# A nanobody against a bacterial metallo-beta-lactamase domain protein

The surface this nanobody covered on its target, a bacterial metallo-beta-lactamase domain-containing protein, comprised a short alanine-rich helix, nearby hydrophobic strands, loops bearing histidines and acidic residues, and the C-terminal tail.

Target sequence: MNISAAITVTPILVADLLVEGEVMPVYVHVIDHPDARVLVDTGMTELHPAVVAAFDPLLYPLSRQDFDVAGIDIVVNTHLHADHCGGNHLFADRPIYVQRRELDDARSEDDYTIREWVNAPGLRYVPVDGELDLLPGVRLVPAPGHTPGTQVVVVETGGRPVVICGDAAVWFGELDEPRTEGQQRIRALDPEKVWLAHEHEPWRPGVGHTEDQGPAEPRDGQGWSTT

Starting nanobody: QVKLEESGGGLVQAGGSLRLSCAASGRTFSIIAVGWFRQTPGKERELVAAIRGKTGKLHYADSVKGRFTISRDNAKSTVYLQMNSLKPEDTAVYYCAAVTKIGGWDYWGPGTQVTVSS

Predicted complex (target, then binder):
Amino acid sequence: MNISAAITVTPILVADLLVEGEVMPVYVHVIDHPDARVLVDTGMTELHPAVVAAFDPLLYPLSRQDFDVAGIDIVVNTHLHADHCGGNHLFADRPIYVQRRELDDARSEDDYTIREWVNAPGLRYVPVDGELDLLPGVRLVPAPGHTPGTQVVVVETGGRPVVICGDAAVWFGELDEPRTEGQQRIRALDPEKVWLAHEHEPWRPGVGHTEDQGPAEPRDGQGWSTT
Amino acid sequence: QVKLEESGGGLVQAGGSLRLSCAASGRTFSIIAVGWFRQTPGKERELVAAIRGKTGKLHYADSVKGRFTISRDNAKSTVYLQMNSLKPEDTAVYYCAAVTKIGGWDYWGPGTQVTVSS
Repeated sequence: MNISAAITVTPILVADLLVEGEVMPVYVHVIDHPDARVLVDTGMTELHPAVVAAFDPLLYPLSRQDFDVAGIDIVVNTHLHADHCGGNHLFADRPIYVQRRELDDARSEDDYTIREWVNAPGLRYVPVDGELDLLPGVRLVPAPGHTPGTQVVVVETGGRPVVICGDAAVWFGELDEPRTEGQQRIRALDPEKVWLAHEHEPWRPGVGHTEDQGPAEPRDGQGWSTT
Repeated sequence: QVKLEESGGGLVQAGGSLRLSCAASGRTFSIIAVGWFRQTPGKERELVAAIRGKTGKLHYADSVKGRFTISRDNAKSTVYLQMNSLKPEDTAVYYCAAVTKIGGWDYWGPGTQVTVSS
């Protein structure tokens, strides 16, 4: 009997960011597994001046939604940028799985993230070294690129896997034409679909979403460059 | 990769003015925002001012509103911080920083010292 067929993934919108004049969503993902309920990333619960200056966010914190915070057994951080770990404090009595490299970088590098959010009192980080079988049919897999310590969650479903990638890919085009080691690893898994943190819908192979791409590379007249 | 280099720091009397420059090079087309942060000994870096790459939207810390102005020169890939009516509490190392990815301020200059004497 393949227990993986009972696993479901649900996206939850937790913020809107303003990036280059366009609204970009922030999603976290809930994995309902027979053995545990897993939350992948935690969003943000408060504004920080540096985050406001970069992204002008509108927050929909998990703590202010009809969301069962107490019902989460395990937290996974794909990485520790502010919009992915700023809700970690809600889960202080639960294990939080993060790559050791990501945790080390977030704690040692100035201005990597909002350090007081990473180091909120009482957090129980479980540092991961490489791949980890978290639950039957749920794996954590390193996917370096966005950050050196980025990881993705791979959910086995009896067929092609489902991937929750955080920011390993920020928009669909990065999976259509993978460039980073992490993006290449995701594609090599031959996934049925990939949930991104910043897209409303999952990426699917062979679908024409490249014609309806989100934000592209800067064009003439954008920002700093005129080329 | 983006490289940032600050210039224009120095010693100035209270009430005086300085203009800081941040020259950007490398993949500057990827810049979403450029900002100035400052740090005094024993404190964390704080945002002073920022300008968005595409829209030009401006952000200022309350402590500098009306005194500091951020601007850019796209032809030179340079952002400026005009600092007027300087006070001794503005004394700090000033850092230029850039956002190139969702995730925050991922490139930083080495910093330039501003000292405001009374």

All structures and binding outcomes here were computed predictions, not measurements. Residues are numbered sequentially along each chain, without an antibody numbering scheme.

In the starting model, CDR2, CDR3 and part of the framework surrounded the target's helix from Pro49 to Phe55. The binder's Ile102 reached the target's Val19, Met24, Phe55 and His198, while CDR1 and neighbouring framework residues enclosed Trp224 of the target's tail. Each round altered the best design so far, the parent, and was compared with it.

1. With R52Q in CDR2, predicted binding went up sharply. The arginine had hydrogen-bonded to the target backbone at Leu18, Ala53 and Ala54 and lain against Ala54 and Phe55, whereas glutamine kept only the bond to Ala53. Losing contacts does not explain a gain, but a smaller, neutral side chain may have been easier to bury beside this hydrophobic helix. This design became the parent.

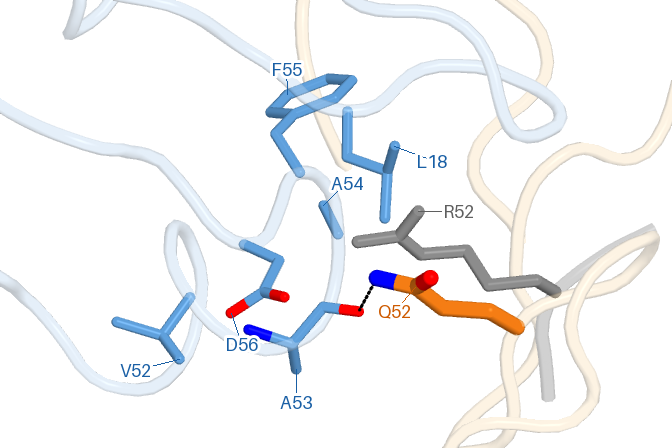
R52Q beside target residues Leu18 and Val52 to Asp56, with the old side chain gray, the new one orange and the target's residues blue. Here and below, any dashes link polar atoms that lie close in one sampled model; the text goes by what most predictions agree on, which may be fewer bonds.

2. The forecast for I32L in CDR1 was weaker binding. Isoleucine had touched both Val19 and Glu20 of the target, and leucine reached only Glu20. Moving the branch point along the side chain probably cost a useful hydrophobic contact, even though size was conserved. The parent was kept.

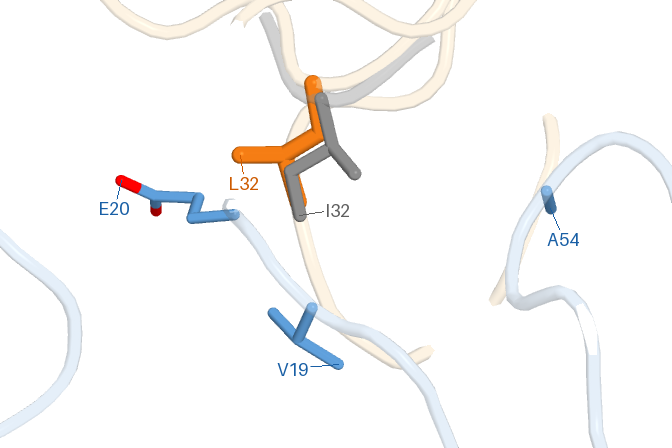
I32L with the target's Val19, Glu20 and Ala54.

3. Incorporating T55L in CDR2 reduced the modelled affinity. Threonine had only grazed the target's Gly21, and leucine found no lasting partner. Elsewhere, the binder's Gln52 gained contacts with the target's Val52 and Ala54, and its Ile102 with the target's Leu17, so the contacts offered no clear reason for the decline. The change was dropped.

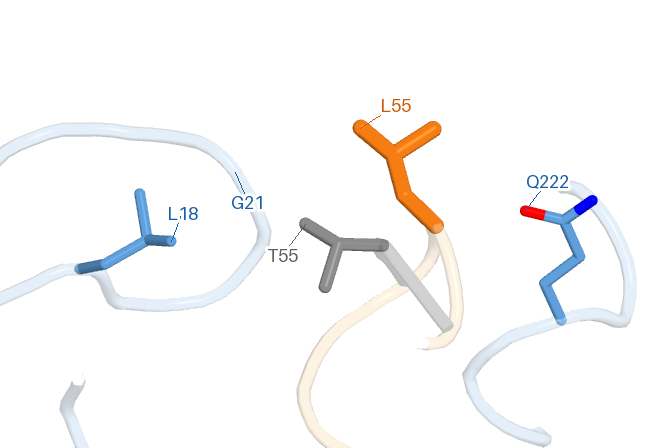
T55L with the target's Leu18, Gly21 and Gln222.

4. Introduced into the parent, H59M in CDR2 produced a predicted loss in binding. Methionine retained the histidine's contacts with the target's Val52 and Ala53 and added Pro49. Touching more of the helix was not enough, perhaps because a compact, polar ring suited this spot better than a flexible chain. The binder kept His59.

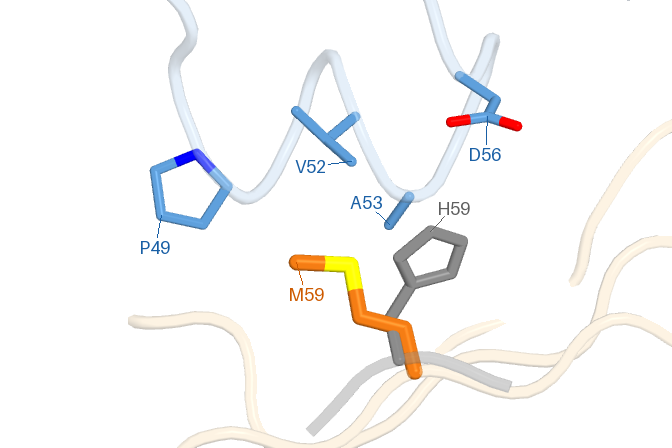
H59M with the target's Pro49, Val52, Ala53 and Asp56.

5. W105F within CDR3 strongly disfavored computed binding. Tryptophan had hydrogen-bonded to the backbone of the target's Ala50 while covering Ala53 and Ala54. With phenylalanine, the complex could not be modelled reliably, so there were no new contacts to read. Its smaller ring lacks the indole NH, and it presumably could not replace that combination of bonding and coverage. Trp105 stayed.

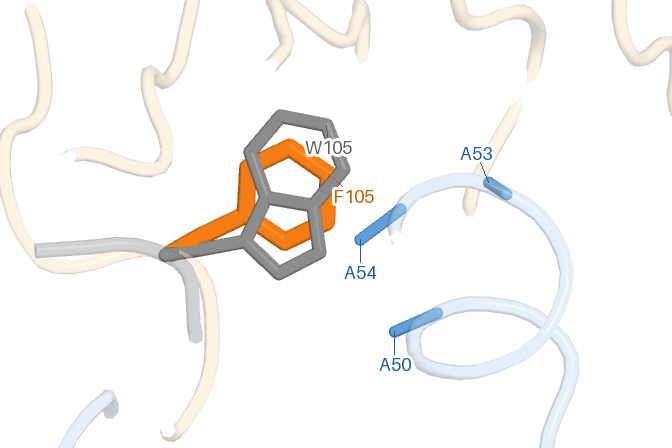
W105F with the target's Ala50, Ala53 and Ala54.

6. With A50S in the binder's CDR2, predicted binding went down steeply. The alanine had made only glancing contact with the target's Ala53, while serine pressed against that residue and hydrogen-bonded to its backbone. The extra bond looked favorable, but it may not have repaid the cost of stripping water from a hydroxyl in a tight space. The parent was retained.

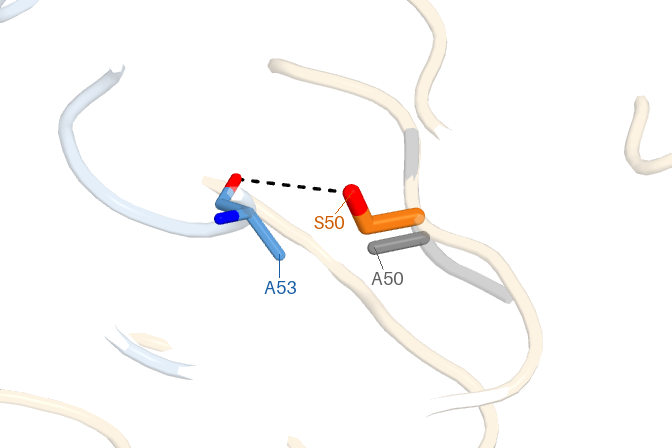
The binder's A50S with the target's Ala53.

7. The expectation for T28K in CDR1 together with G53A in CDR2 was stronger binding. Threonine had brushed Gly223 and Trp224 in the target's tail, and lysine settled against Gly221 and Gln222. At binder position 53, glycine's faint contact with the target's Trp224 and Ser225 gave way to none that persisted. The binder's Ile32 also traded the target's Glu20 for Phe55, and its Ser77 reached the target's Gly223. A closer fit to the tail is a plausible cause, but neither change was tested alone. Both were carried forward.

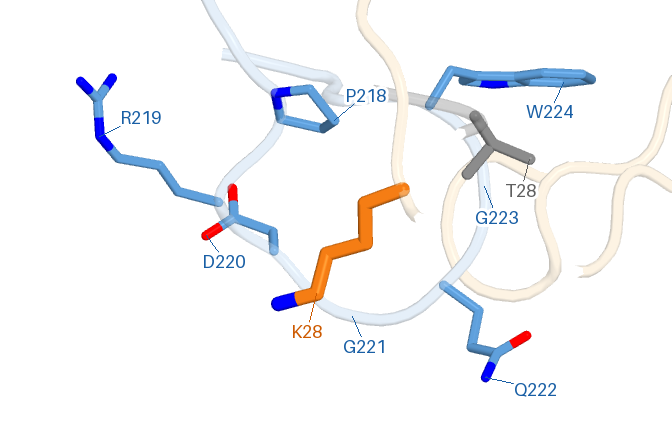
T28K with the target's tail from Pro218 to Trp224.

8. Incorporating V34L in CDR1 left the predicted affinity about the same. Valine had touched the target's Trp224, but leucine had no stable contact and the binding pose shifted. The binder's Ala24 also left Trp224, and its Lys28 left the target's Gly221 and Gln222. That these losses cost so little suggested that the tail could be accommodated in more than one way. The parent stood.

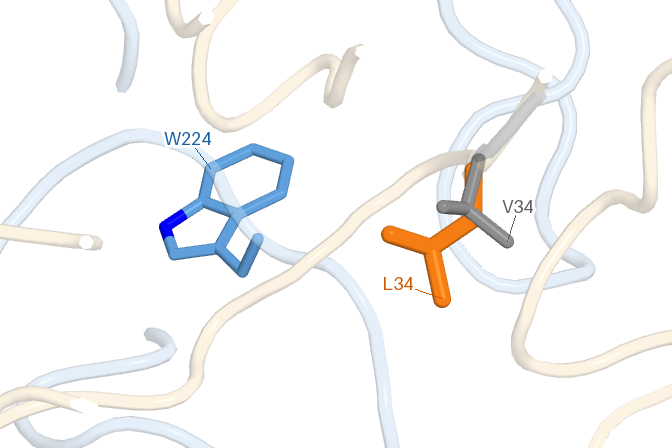
V34L with the target's Trp224.

9. Introduced into the parent, G104W in CDR3 produced a gain in modelled binding. Glycine had scarcely reached the target's Phe55. The indole spanned the target's Ala50 and Val51 on the helix, His81, and the loop residues Tyr112, Thr113 and Ile114, apparently filling a largely hydrophobic recess. Elsewhere, the binder's Arg27 met the target's Pro218, and its Val99 lost the target's Ala54. The gain came despite like charges drawing together, with binder Lys28 near target Arg219 and binder Glu44 near target Asp110. This became the parent.

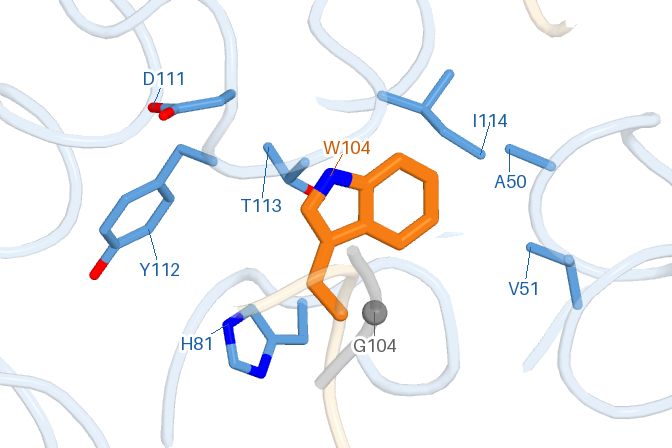
G104W with the target's Ala50, Val51, His81 and Asp111 to Ile114.

10. R27S within CDR1 had an essentially neutral influence on predicted binding. Arginine had rested on the target's Pro218 and hydrogen-bonded to its backbone, while serine made no persistent contact. The binder's Lys28 lost some hold on the tail but escaped the like charge of the target's Arg219, and its Lys101 gained a hydrogen bond to the backbone of the target's His146. These effects may have cancelled out. The change was not adopted.

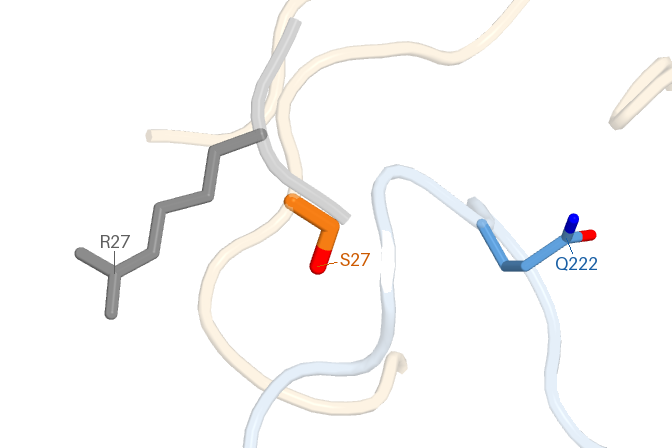
R27S with the target's Gln222, the old binder superimposed on the new pose.

11. With K28T and W104L together, computed binding went down. In the parent, Lys28 lay along the target's Gly221 to Ser225 and made main-chain hydrogen bonds with Arg219, Gly221 and Gly223. Threonine only skimmed Trp224 and Ser225, and the binder's Arg27 and Phe29 lost tail contacts too. Leu104 gave up the tryptophan's whole patch for a slight touch on the target's Phe55, suggesting that hydrophobicity without the broad ring was insufficient. Either change could have caused the decline, and neither was kept.

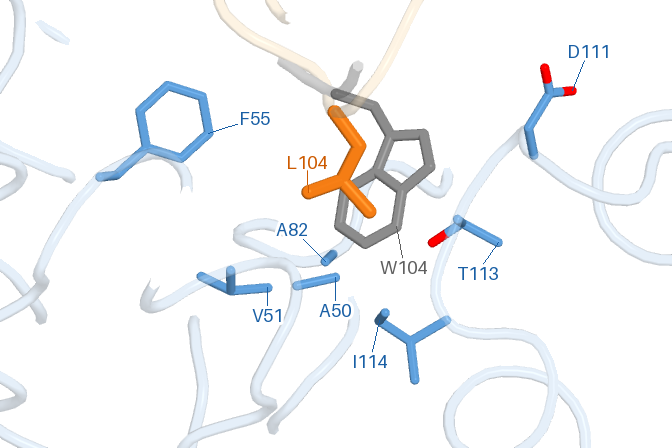
W104L with the target's Ala50, Val51, Phe55, Ala82, Asp111, Thr113 and Ile114.

12. The forecast for F29G in CDR1 with I102E in CDR3 was much weaker binding. Phenylalanine had lain against the target's Pro218, Gly223 and Trp224, with main-chain bonds to Gly223 and Ser225, whereas glycine merely brushed Pro218 and Arg219. Isoleucine had nestled among the target's Val19, Met24, Phe55, Val170 and His198. Glutamate left that mostly nonpolar cluster to sit by Pro215, near the like charge of the target's Glu174. Both changes looked damaging, though their shares could not be separated. The parent was kept.

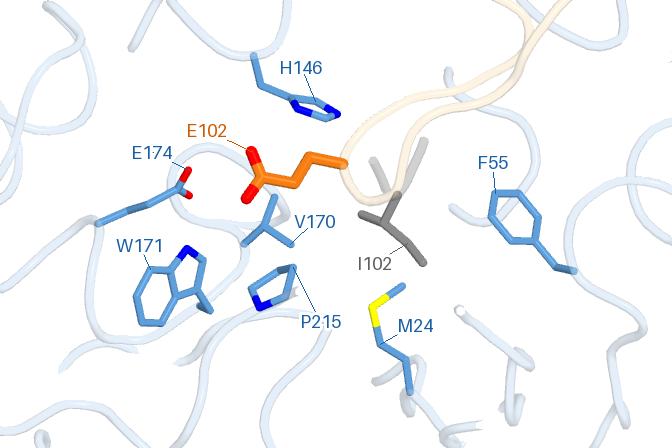
I102E with the target's Met24, Phe55, His146, Val170, Trp171, Glu174 and Pro215.

13. Incorporating G103P in CDR3 greatly reduced the expected affinity. Glycine had sat lightly by the target's Phe55, His81 and His146, and proline pressed on His81 and Asp83. Meanwhile, the binder's Trp105 lost the target's Ala53, and its Gln52 lost a hydrogen bond to the backbone of the target's Val52. Proline's bulk and restricted backbone may have distorted the loop and loosened the grip on the helix. Gly103 remained.

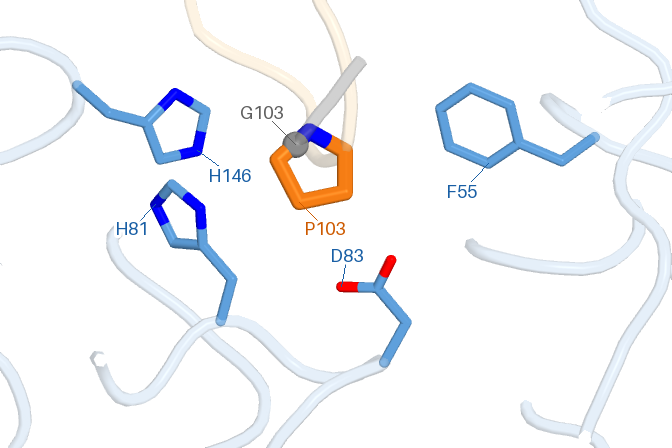
G103P with the target's Phe55, His81, Asp83 and His146.

14. Introduced into the parent, I32V and G103F produced a loss in predicted binding. Isoleucine had leaned on the target's Val19 and Phe55, which the shorter valine hardly reached. Phenylalanine turned the glycine's light touch on the target's His146 into firm contact. The binder's Ser30 gained a hydrogen bond to the target's Glu20, while its Lys28 lost some tail contacts. The result fitted the earlier preferences for isoleucine and glycine at these positions, but did not isolate either. Both changes were discarded.

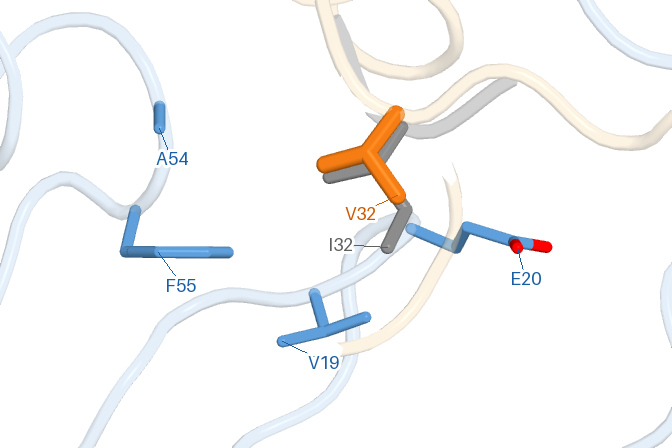
I32V with the target's Val19, Glu20, Ala54 and Phe55.

The best design was the one from round 9, carrying R52Q, T28K, G53A and G104W. It was predicted to bind far better than the starting nanobody, and its interface was modelled with confidence.

Final nanobody: QVKLEESGGGLVQAGGSLRLSCAASGRKFSIIAVGWFRQTPGKERELVAAIQAKTGKLHYADSVKGRFTISRDNAKSTVYLQMNSLKPEDTAVYYCAAVTKIGWWDYWGPGTQVTVSS

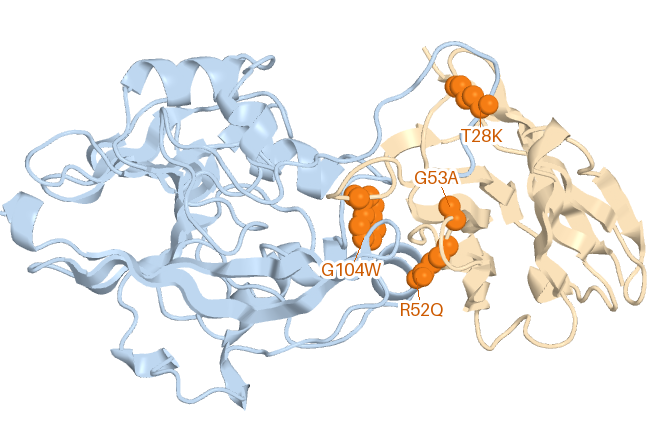
The whole final complex, with the target pale blue, the binder pale orange and the side chains that differ from the start as orange spheres.

For this target, the predictions favored a CDR3 with large hydrophobic side chains around a glycine. The binder's Ile102 occupied the cluster around the target's Met24 and Phe55, its Trp104 bridged the helix and the target's Tyr112 to Ile114 loop, and its Trp105 both covered and hydrogen-bonded to the helix. On the CDR2 side of that helix, they favored neutral Gln52 over arginine, a small nonpolar Ala50 and the ring of His59. In CDR1, the binder's Ile32 suited the target's Val19 and Phe55. Its Lys28 and Phe29 held the tail through side-chain and main-chain contacts, although both positions were changed only alongside others. Salt bridges from binder Arg45 to target Asp111 and from binder Lys57 to target Asp56 were present at both start and finish but were never tested.

The predictions argued against shrinking the binder's tryptophans, putting a charge at position 102, replacing Gly103, reshaping Ile32, adding a hydroxyl at position 50 or placing leucine at position 55, with the evidence at 102 coming only from a paired change. Extra contacts alone were a poor guide, since several changes added them and still lowered predicted binding.